The target is the ParE toxin of the bacterial type II toxin-antitoxin system parDE.

Target sequence: MKVTFLKIAEAELDDAFEYYESVQNGLGFRFLTEVELSKARIQHFPFSYGERGKYSRRCLVQNLPYGLIYQYMEHKKEILIVAVSHLHRVPDYWSDHQCFH

Starting nanobody (both chains are numbered sequentially): EVQLLESGGGEVQPGGSLRLSCAASGFTLSDYLMSWYRQAPGKQREWVSHISKKGNTLYAESVKGRFTISRDNAKNTLYLQMSSLRAEDTAVYYCARRKVTGYGLDQVWGQGTLVTVKP

Nothing here is measured: all structures and effects on binding are computed predictions.

## Round 1: Thr101

Q: What's the binding verdict on p.Thr101Tyr, in the binder's CDR3?

A: Unfavorable: much weaker predicted binding. Thr101 only grazes target Glu10 and Leu13, yet with tyrosine no reliable complex emerges. Such light contacts don't explain the loss. The starting design remains the template, the best design so far, on which each replacement is made.

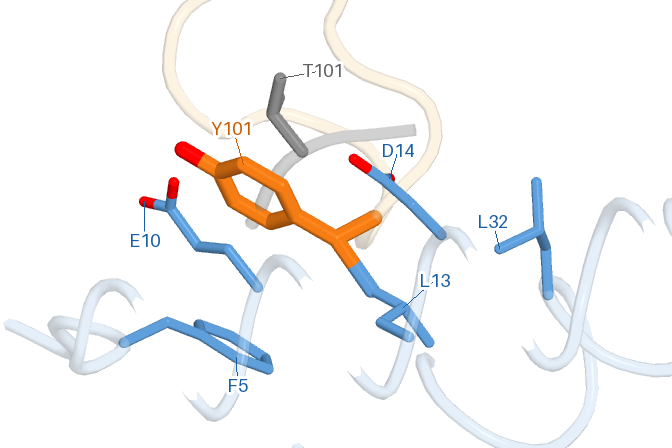
Close-up of p.Thr101Tyr, with the old side chain gray, the new one orange and target residues, including Glu10 and Leu13, blue. The close-ups each come from a single predicted structure, whose polar contacts are dashed; the discussion ignores those that don't recur across predictions.

## Round 2: Lys99

Q: How would binding shift if CDR3 took on p.Lys99Tyr?

A: It is predicted to hold level. Lys99 brushes target Asp14, and tyrosine makes no lasting contact, so little seems to be at stake. The template stays.

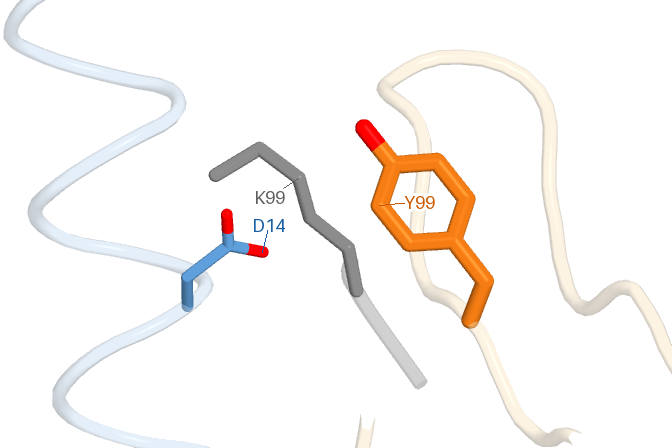
p.Lys99Tyr beside target Asp14.

## Round 3: Lys53

Q: How would p.Lys53Asn, in CDR2, change the interaction?

A: Hardly at all, by prediction. Lys53 forms salt bridges with target Asp14 and Asp15 and meets Glu18 through packing and a backbone hydrogen bond. Asparagine merely skims Asp14 and Glu18. New packing between binder Leu58 and target Ser22 may partly compensate. The template keeps lysine.

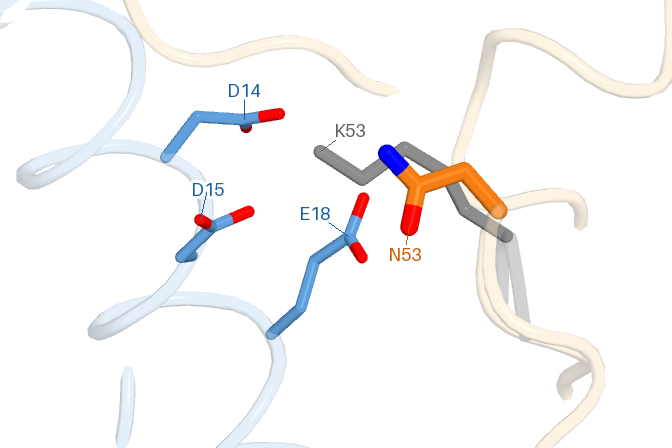
p.Lys53Asn with target Asp14, Asp15 and Glu18.

## Round 4: Thr101

Q: Suppose CDR3 receives p.Thr101Ala. What happens to binding?

A: Predicted binding falls sharply. Trimming the side chain near target Glu10 and Leu13 leaves the binder without a dependable placement, so excess bulk cannot be the whole problem here. Threonine stays.

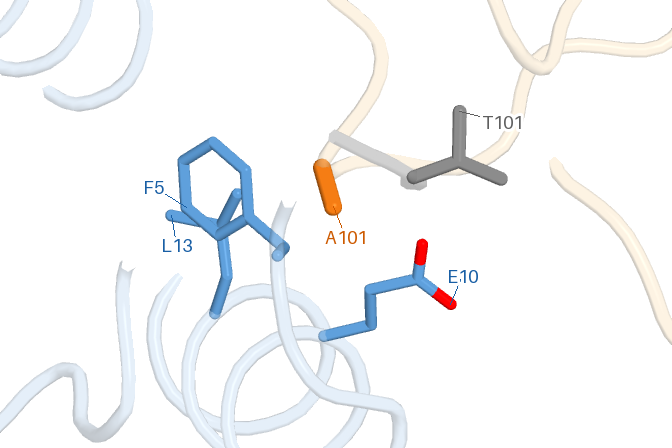
p.Thr101Ala near target Phe5, Glu10 and Leu13.

## Round 5: Thr101

Q: What's the verdict on p.Thr101Leu?

A: Far weaker modelled binding, again with no trustworthy complex, and the template is unchanged. Aromatic, small and aliphatic replacements all fail. Perhaps threonine's hydroxyl or branching shapes CDR3, a role its faint target contacts would not reveal.

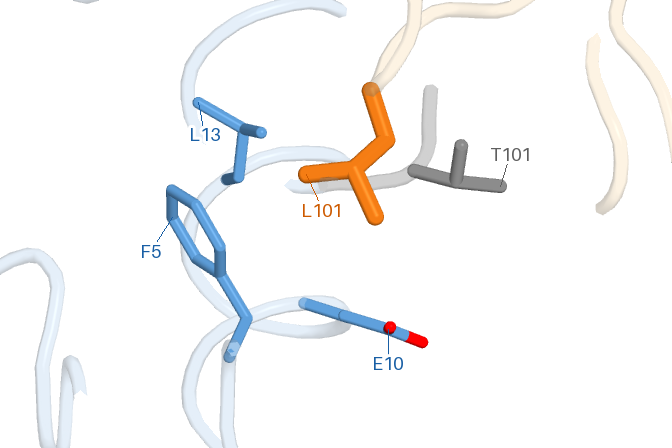
p.Thr101Leu near target Phe5, Glu10 and Leu13.

## Round 6: Leu58 and Leu105

Q: How would binding shift with p.Leu58Asn + p.Leu105Ile?

A: No real shift is expected. In CDR2, residue 58 trades packing on target Gln24 for a hydrogen bond to the Ser22 backbone. In CDR3, residue 105 keeps target Phe29 and exchanges Phe17 for Leu32, another hydrophobic partner. Binder Lys53 gains a salt bridge to target Glu18. The changes may balance out, and neither replacement is kept.

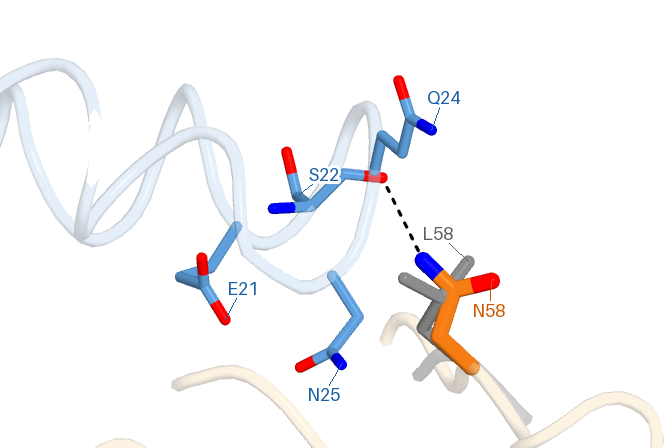
p.Leu58Asn with target Ser22, Gln24 and Asn25.

## Round 7: Leu33

Q: How would p.Leu33Met, in CDR1, change the interaction?

A: It is predicted to strengthen it. Leucine rests against target Glu18, while methionine reaches both Glu18 and Glu21, and binder Arg98 gains a salt bridge to that same Glu21. The longer, flexible side chain plausibly fits along the glutamates' nonpolar stems. Met33 enters the template.

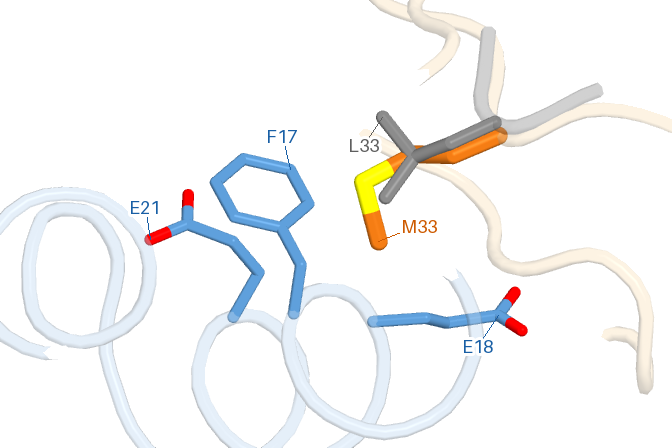
p.Leu33Met with target Phe17, Glu18 and Glu21.

## Round 8: His50 and Leu58

Q: If CDR2 gets p.His50Leu + p.Leu58Met, what happens to binding?

A: Computed binding stays put. Leu50 preserves the packing against target Glu21 but loses histidine's hydrogen bond to its backbone. Residue 58 moves from target Gln24 and Asn25 to Ser22 and Gln24. The retained packing may suffice, but neither replacement is adopted.

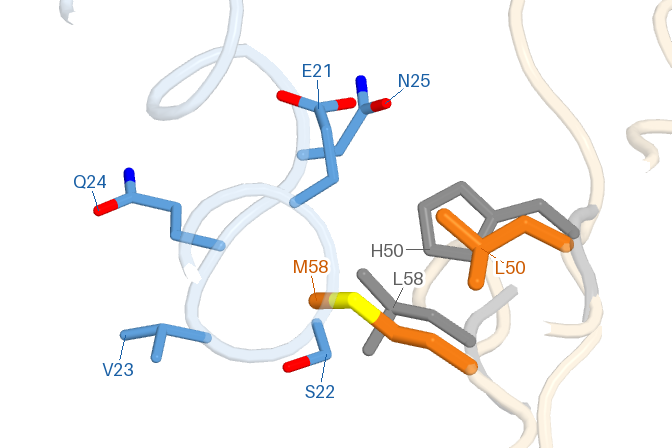
p.His50Leu + p.Leu58Met along target Glu21 to Asn25.

## Round 9: Val100

Q: What's the binding verdict on p.Val100His, in CDR3?

A: Strongly unfavorable in the prediction. Val100 nestles against target Leu13, Asp14, Phe17 and Leu32, with a backbone hydrogen bond to Asp14. With histidine, no convincing bound arrangement appears. A rigid, polar ring may suit this largely hydrophobic patch poorly. Valine stays.

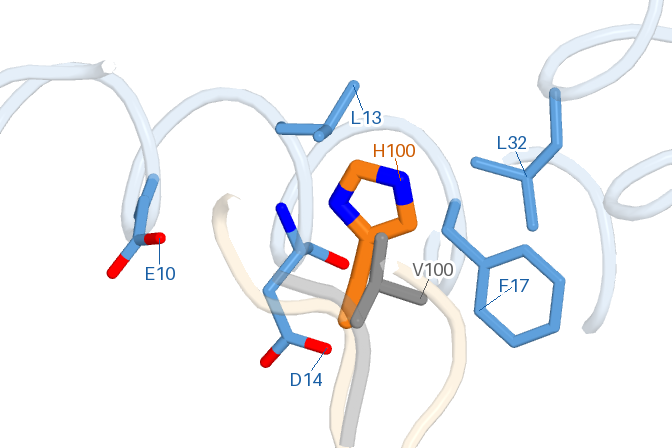
p.Val100His laid onto the template's pose, near target Leu13, Asp14, Phe17 and Leu32.

## Round 10: Val100

Q: How would binding shift if the binder took on p.Val100Met?

A: It is expected to weaken greatly, and the binder cannot be placed with confidence. Methionine is hydrophobic, like target Leu13, Phe17 and Leu32, so valine's contacts don't explain why it fails in this template. It is not kept.

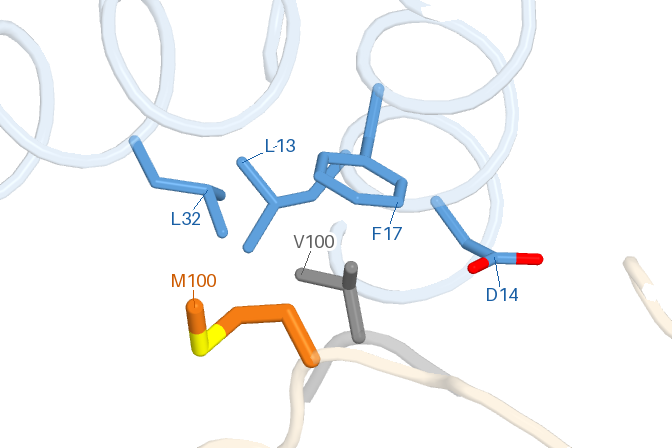
p.Val100Met laid onto the template's pose, near target Leu13, Asp14, Phe17 and Leu32.

## Round 11: Leu105

Q: How would p.Leu105Asp, in CDR3, change the interaction?

A: The prediction is a severe weakening. Leu105 lies against target Phe17 and Phe29, whereas aspartate yields no reliable complex. Burying a negative charge against two aromatic rings is probably costly. Leucine remains.

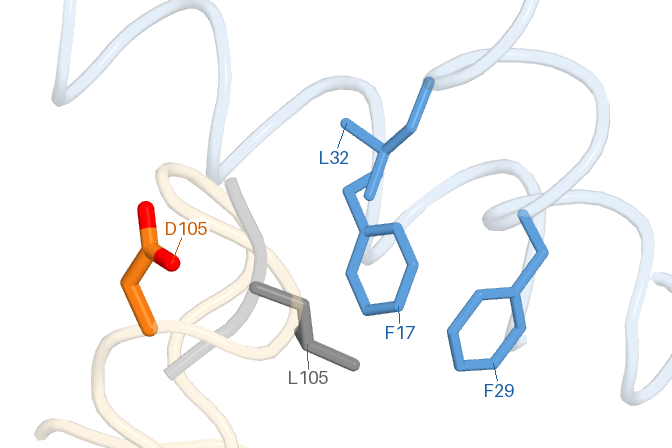
p.Leu105Asp laid onto the template's pose, near target Phe17, Phe29 and Leu32.

## Round 12: Ser52

Q: Suppose CDR2 receives p.Ser52Phe. What happens to binding?

A: Predicted binding increases. Serine touches only target Glu18, while phenylalanine covers Glu18, Glu21 and Ser22. Binder His50 gives up its contacts with target Glu21 for a hydrogen bond to Asn25, and binder Leu105 loses target Phe17. The ring's broad contact with the helix apparently outweighs those losses. Phe52 joins the template.

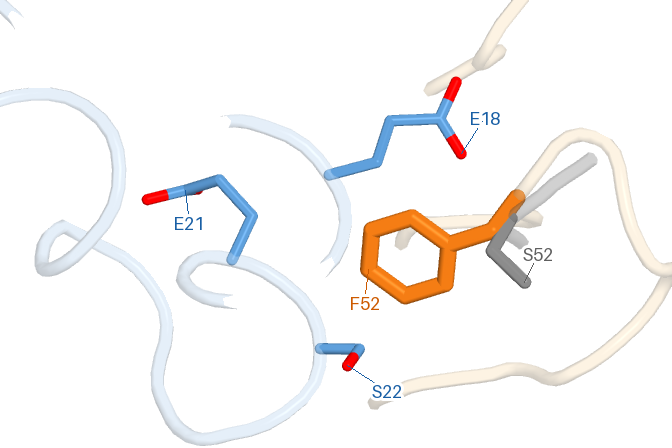
p.Ser52Phe with target Glu18, Glu21 and Ser22.

## Round 13: Arg98 and Val100

Q: What's the verdict on p.Arg98Gln + p.Val100Met, both in CDR3?

A: Favorable: stronger modelled binding. Gln98 only grazes target Phe29, where arginine packed. Met100 keeps target Leu13, Phe17 and Leu32 and adds Phe31 and Val35; at Asp14 it loses packing but retains the backbone hydrogen bond. Binder Lys99 gains packing and a salt bridge with target Asp14, binder His50 again rests on target Glu21, and binder Lys53 loses its salt bridge to target Glu18.

Both replacements are carried forward, though this round cannot divide the credit. Since methionine fails in round 10, Gln98, Phe52 or both may help accommodate it.

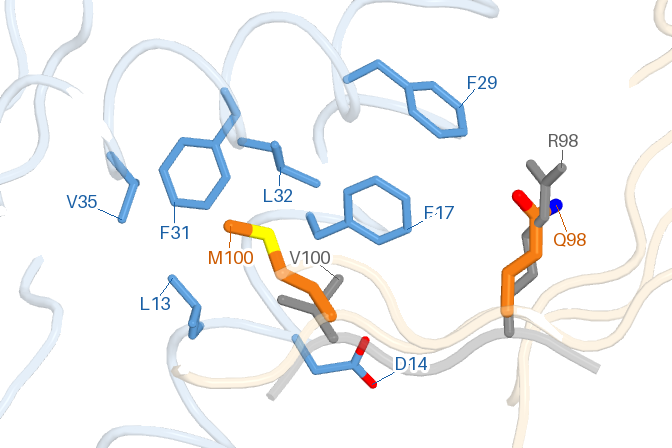
p.Arg98Gln + p.Val100Met with target Leu13, Phe17, Phe29, Phe31, Leu32 and Val35.

## Round 14: Tyr103

Q: How would binding shift with p.Tyr103Leu, in CDR3?

A: It is predicted to stay about the same. Neither side chain makes a persistent target contact, which probably explains the tolerance. The template keeps tyrosine.

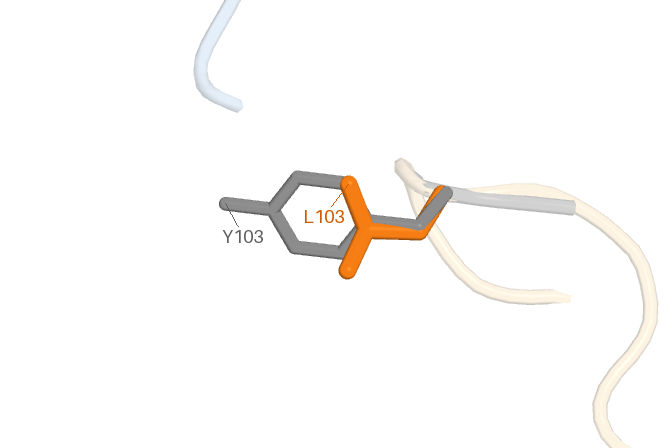
p.Tyr103Leu, with no target residue close enough to draw.

## Round 15: Phe52 and Gly102

Q: How would p.Phe52Leu + p.Gly102Lys change the interaction?

A: It is computed to weaken it greatly. In CDR2, Leu52 keeps target Glu18 and Ser22 but misses Glu21. In CDR3, Lys102 packs against target Phe5 and Glu10 and keeps glycine's backbone hydrogen bond to Glu10, but loses the one to Lys39.

Binder Met100 gains packing on target Asp14, while binder His50 and Leu58 lose theirs on target Glu21, Gln24 and Asn25. A smaller side chain at 52, lost glycine flexibility at 102, or both could be responsible. Neither replacement is kept.

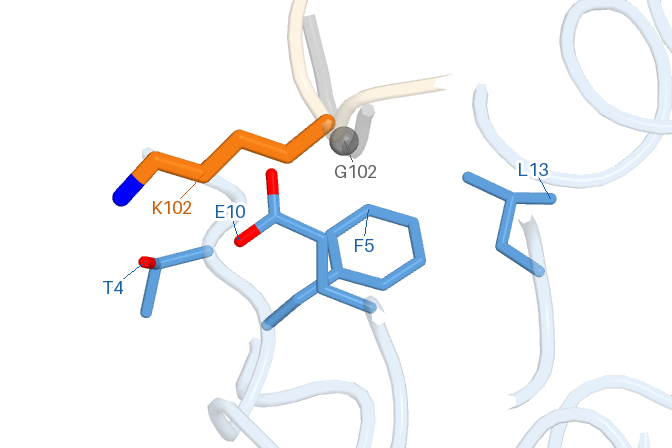
p.Gly102Lys near target Phe5, Glu10 and Leu13.

## Round 16: Phe52 and Leu58

Q: If CDR2 gets p.Phe52Asn + p.Leu58Gln, what happens to binding?

A: Predicted binding decreases. Asn52 just brushes target Glu18, forfeiting the ring's broad contact. Gln58 leaves target Gln24 and Asn25 to pack against Ser22 and hydrogen-bond to its backbone. Binder His50 loses its hydrogen bonds to target Glu21 and Asn25. Earlier pairs that alter residue 58 are tolerated, so the missing ring is the likelier cause, though it is not isolated. The template stands.

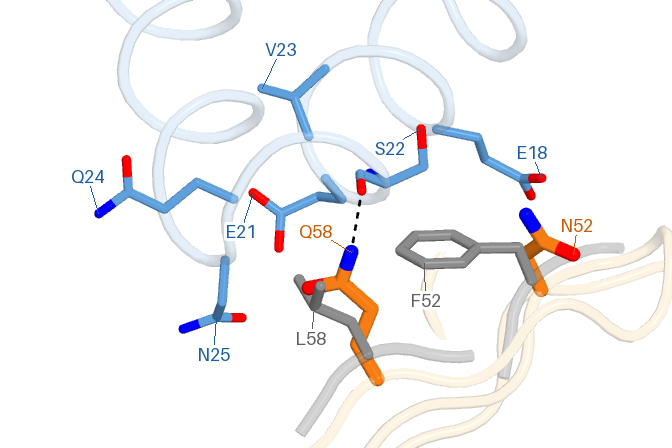
p.Phe52Asn + p.Leu58Gln with target Glu18 and Glu21 to Asn25.

## Round 17: Met100

Q: What's the binding verdict on p.Met100Asn, in CDR3?

A: Unfavorable: much weaker predicted binding. Asparagine retains target Leu13, Leu32 and the backbone hydrogen bond to Asp14, but loses Phe17, Phe31 and Val35. Binder Lys99 and Leu105 stop packing on target Asp14 and Phe17, respectively, and binder Gly102 loses its bond to target Glu10. A short, polar amide in this greasy patch seems to loosen much of the loop. Methionine stays.

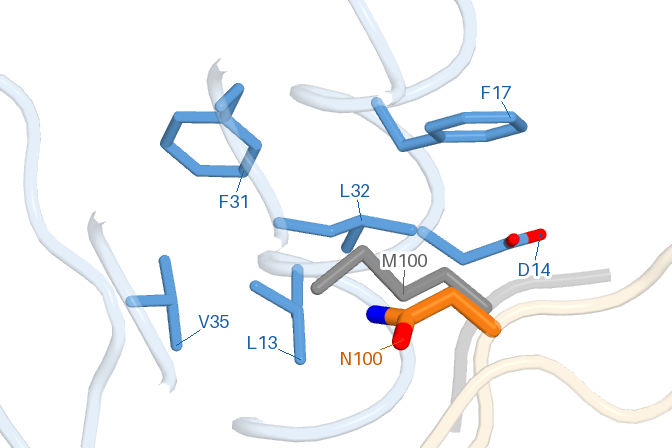
p.Met100Asn among target Leu13, Phe17, Phe31, Leu32 and Val35.

## Round 18: Met100

Q: How would binding shift if the binder took on p.Met100Val?

A: It is expected to weaken. Valine recovers its earlier contacts but falls short of target Phe31 and Val35. Binder Lys53 regains its salt bridge to target Glu18, while binder Lys99 stops packing on target Asp14. This reversal isolates a benefit of methionine in the present template, probably from its longer reach. Met100 is retained.

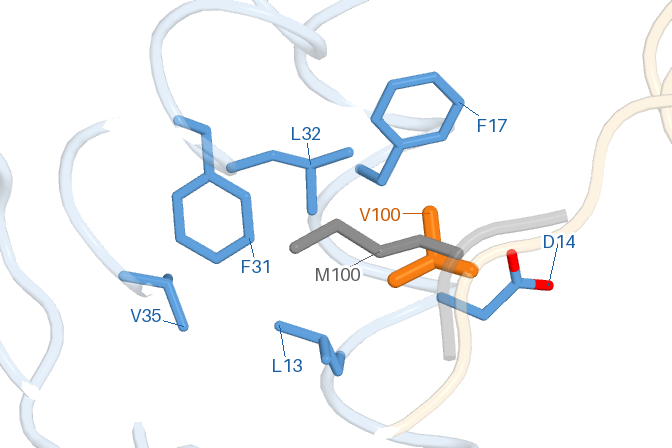
p.Met100Val among target Leu13, Phe17, Phe31, Leu32 and Val35.

## What the target wants

The best design comes from round 13 and carries p.Leu33Met + p.Ser52Phe + p.Arg98Gln + p.Val100Met. It is predicted to bind far better than the starting nanobody, with moderate confidence in its modelled interface.

Final sequence: EVQLLESGGGEVQPGGSLRLSCAASGFTLSDYMMSWYRQAPGKQREWVSHIFKKGNTLYAESVKGRFTISRDNAKNTLYLQMSSLRAEDTAVYYCARQKMTGYGLDQVWGQGTLVTVKP

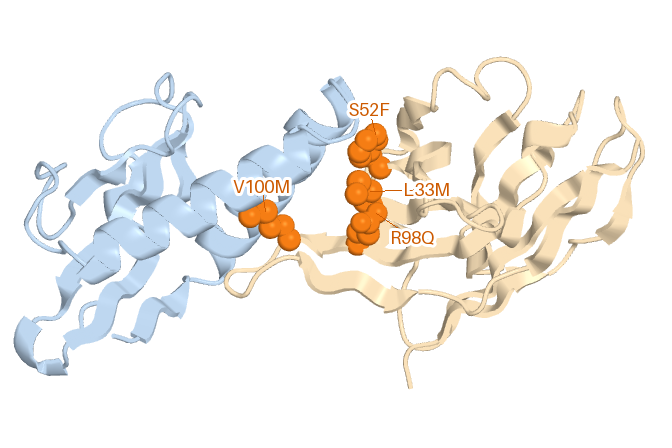
The whole final complex, with the target pale blue, the binder pale orange and the side chains that differ from the start as orange spheres.

The predictions favor hydrophobic CDR3 side chains against the target's nonpolar helical surface. Binder Met100 spans target Leu13, Phe17, Phe31, Leu32 and Val35, while binder Leu105 covers target Phe17 and Phe29. Methionine's advantage over valine is seen only with binder Phe52 and Gln98 present.

Around target Glu18 and Glu21, the predictions favor broad packing, from methionine at binder position 33 and an aromatic ring at 52. Binder Trp47, His50 and Leu58 meet the target's Gln24–Asn25 loop, and the backbone of binder Gly102 bonds to target Glu10 and Lys39. Binder Lys53 and Lys99 complement the target's aspartates, although each is replaceable in the starting design.

The predictions argue against histidine or asparagine at binder position 100, aspartate at 105, and the paired replacements that remove Phe52. They also favor leaving Thr101 alone, however little it touches the target.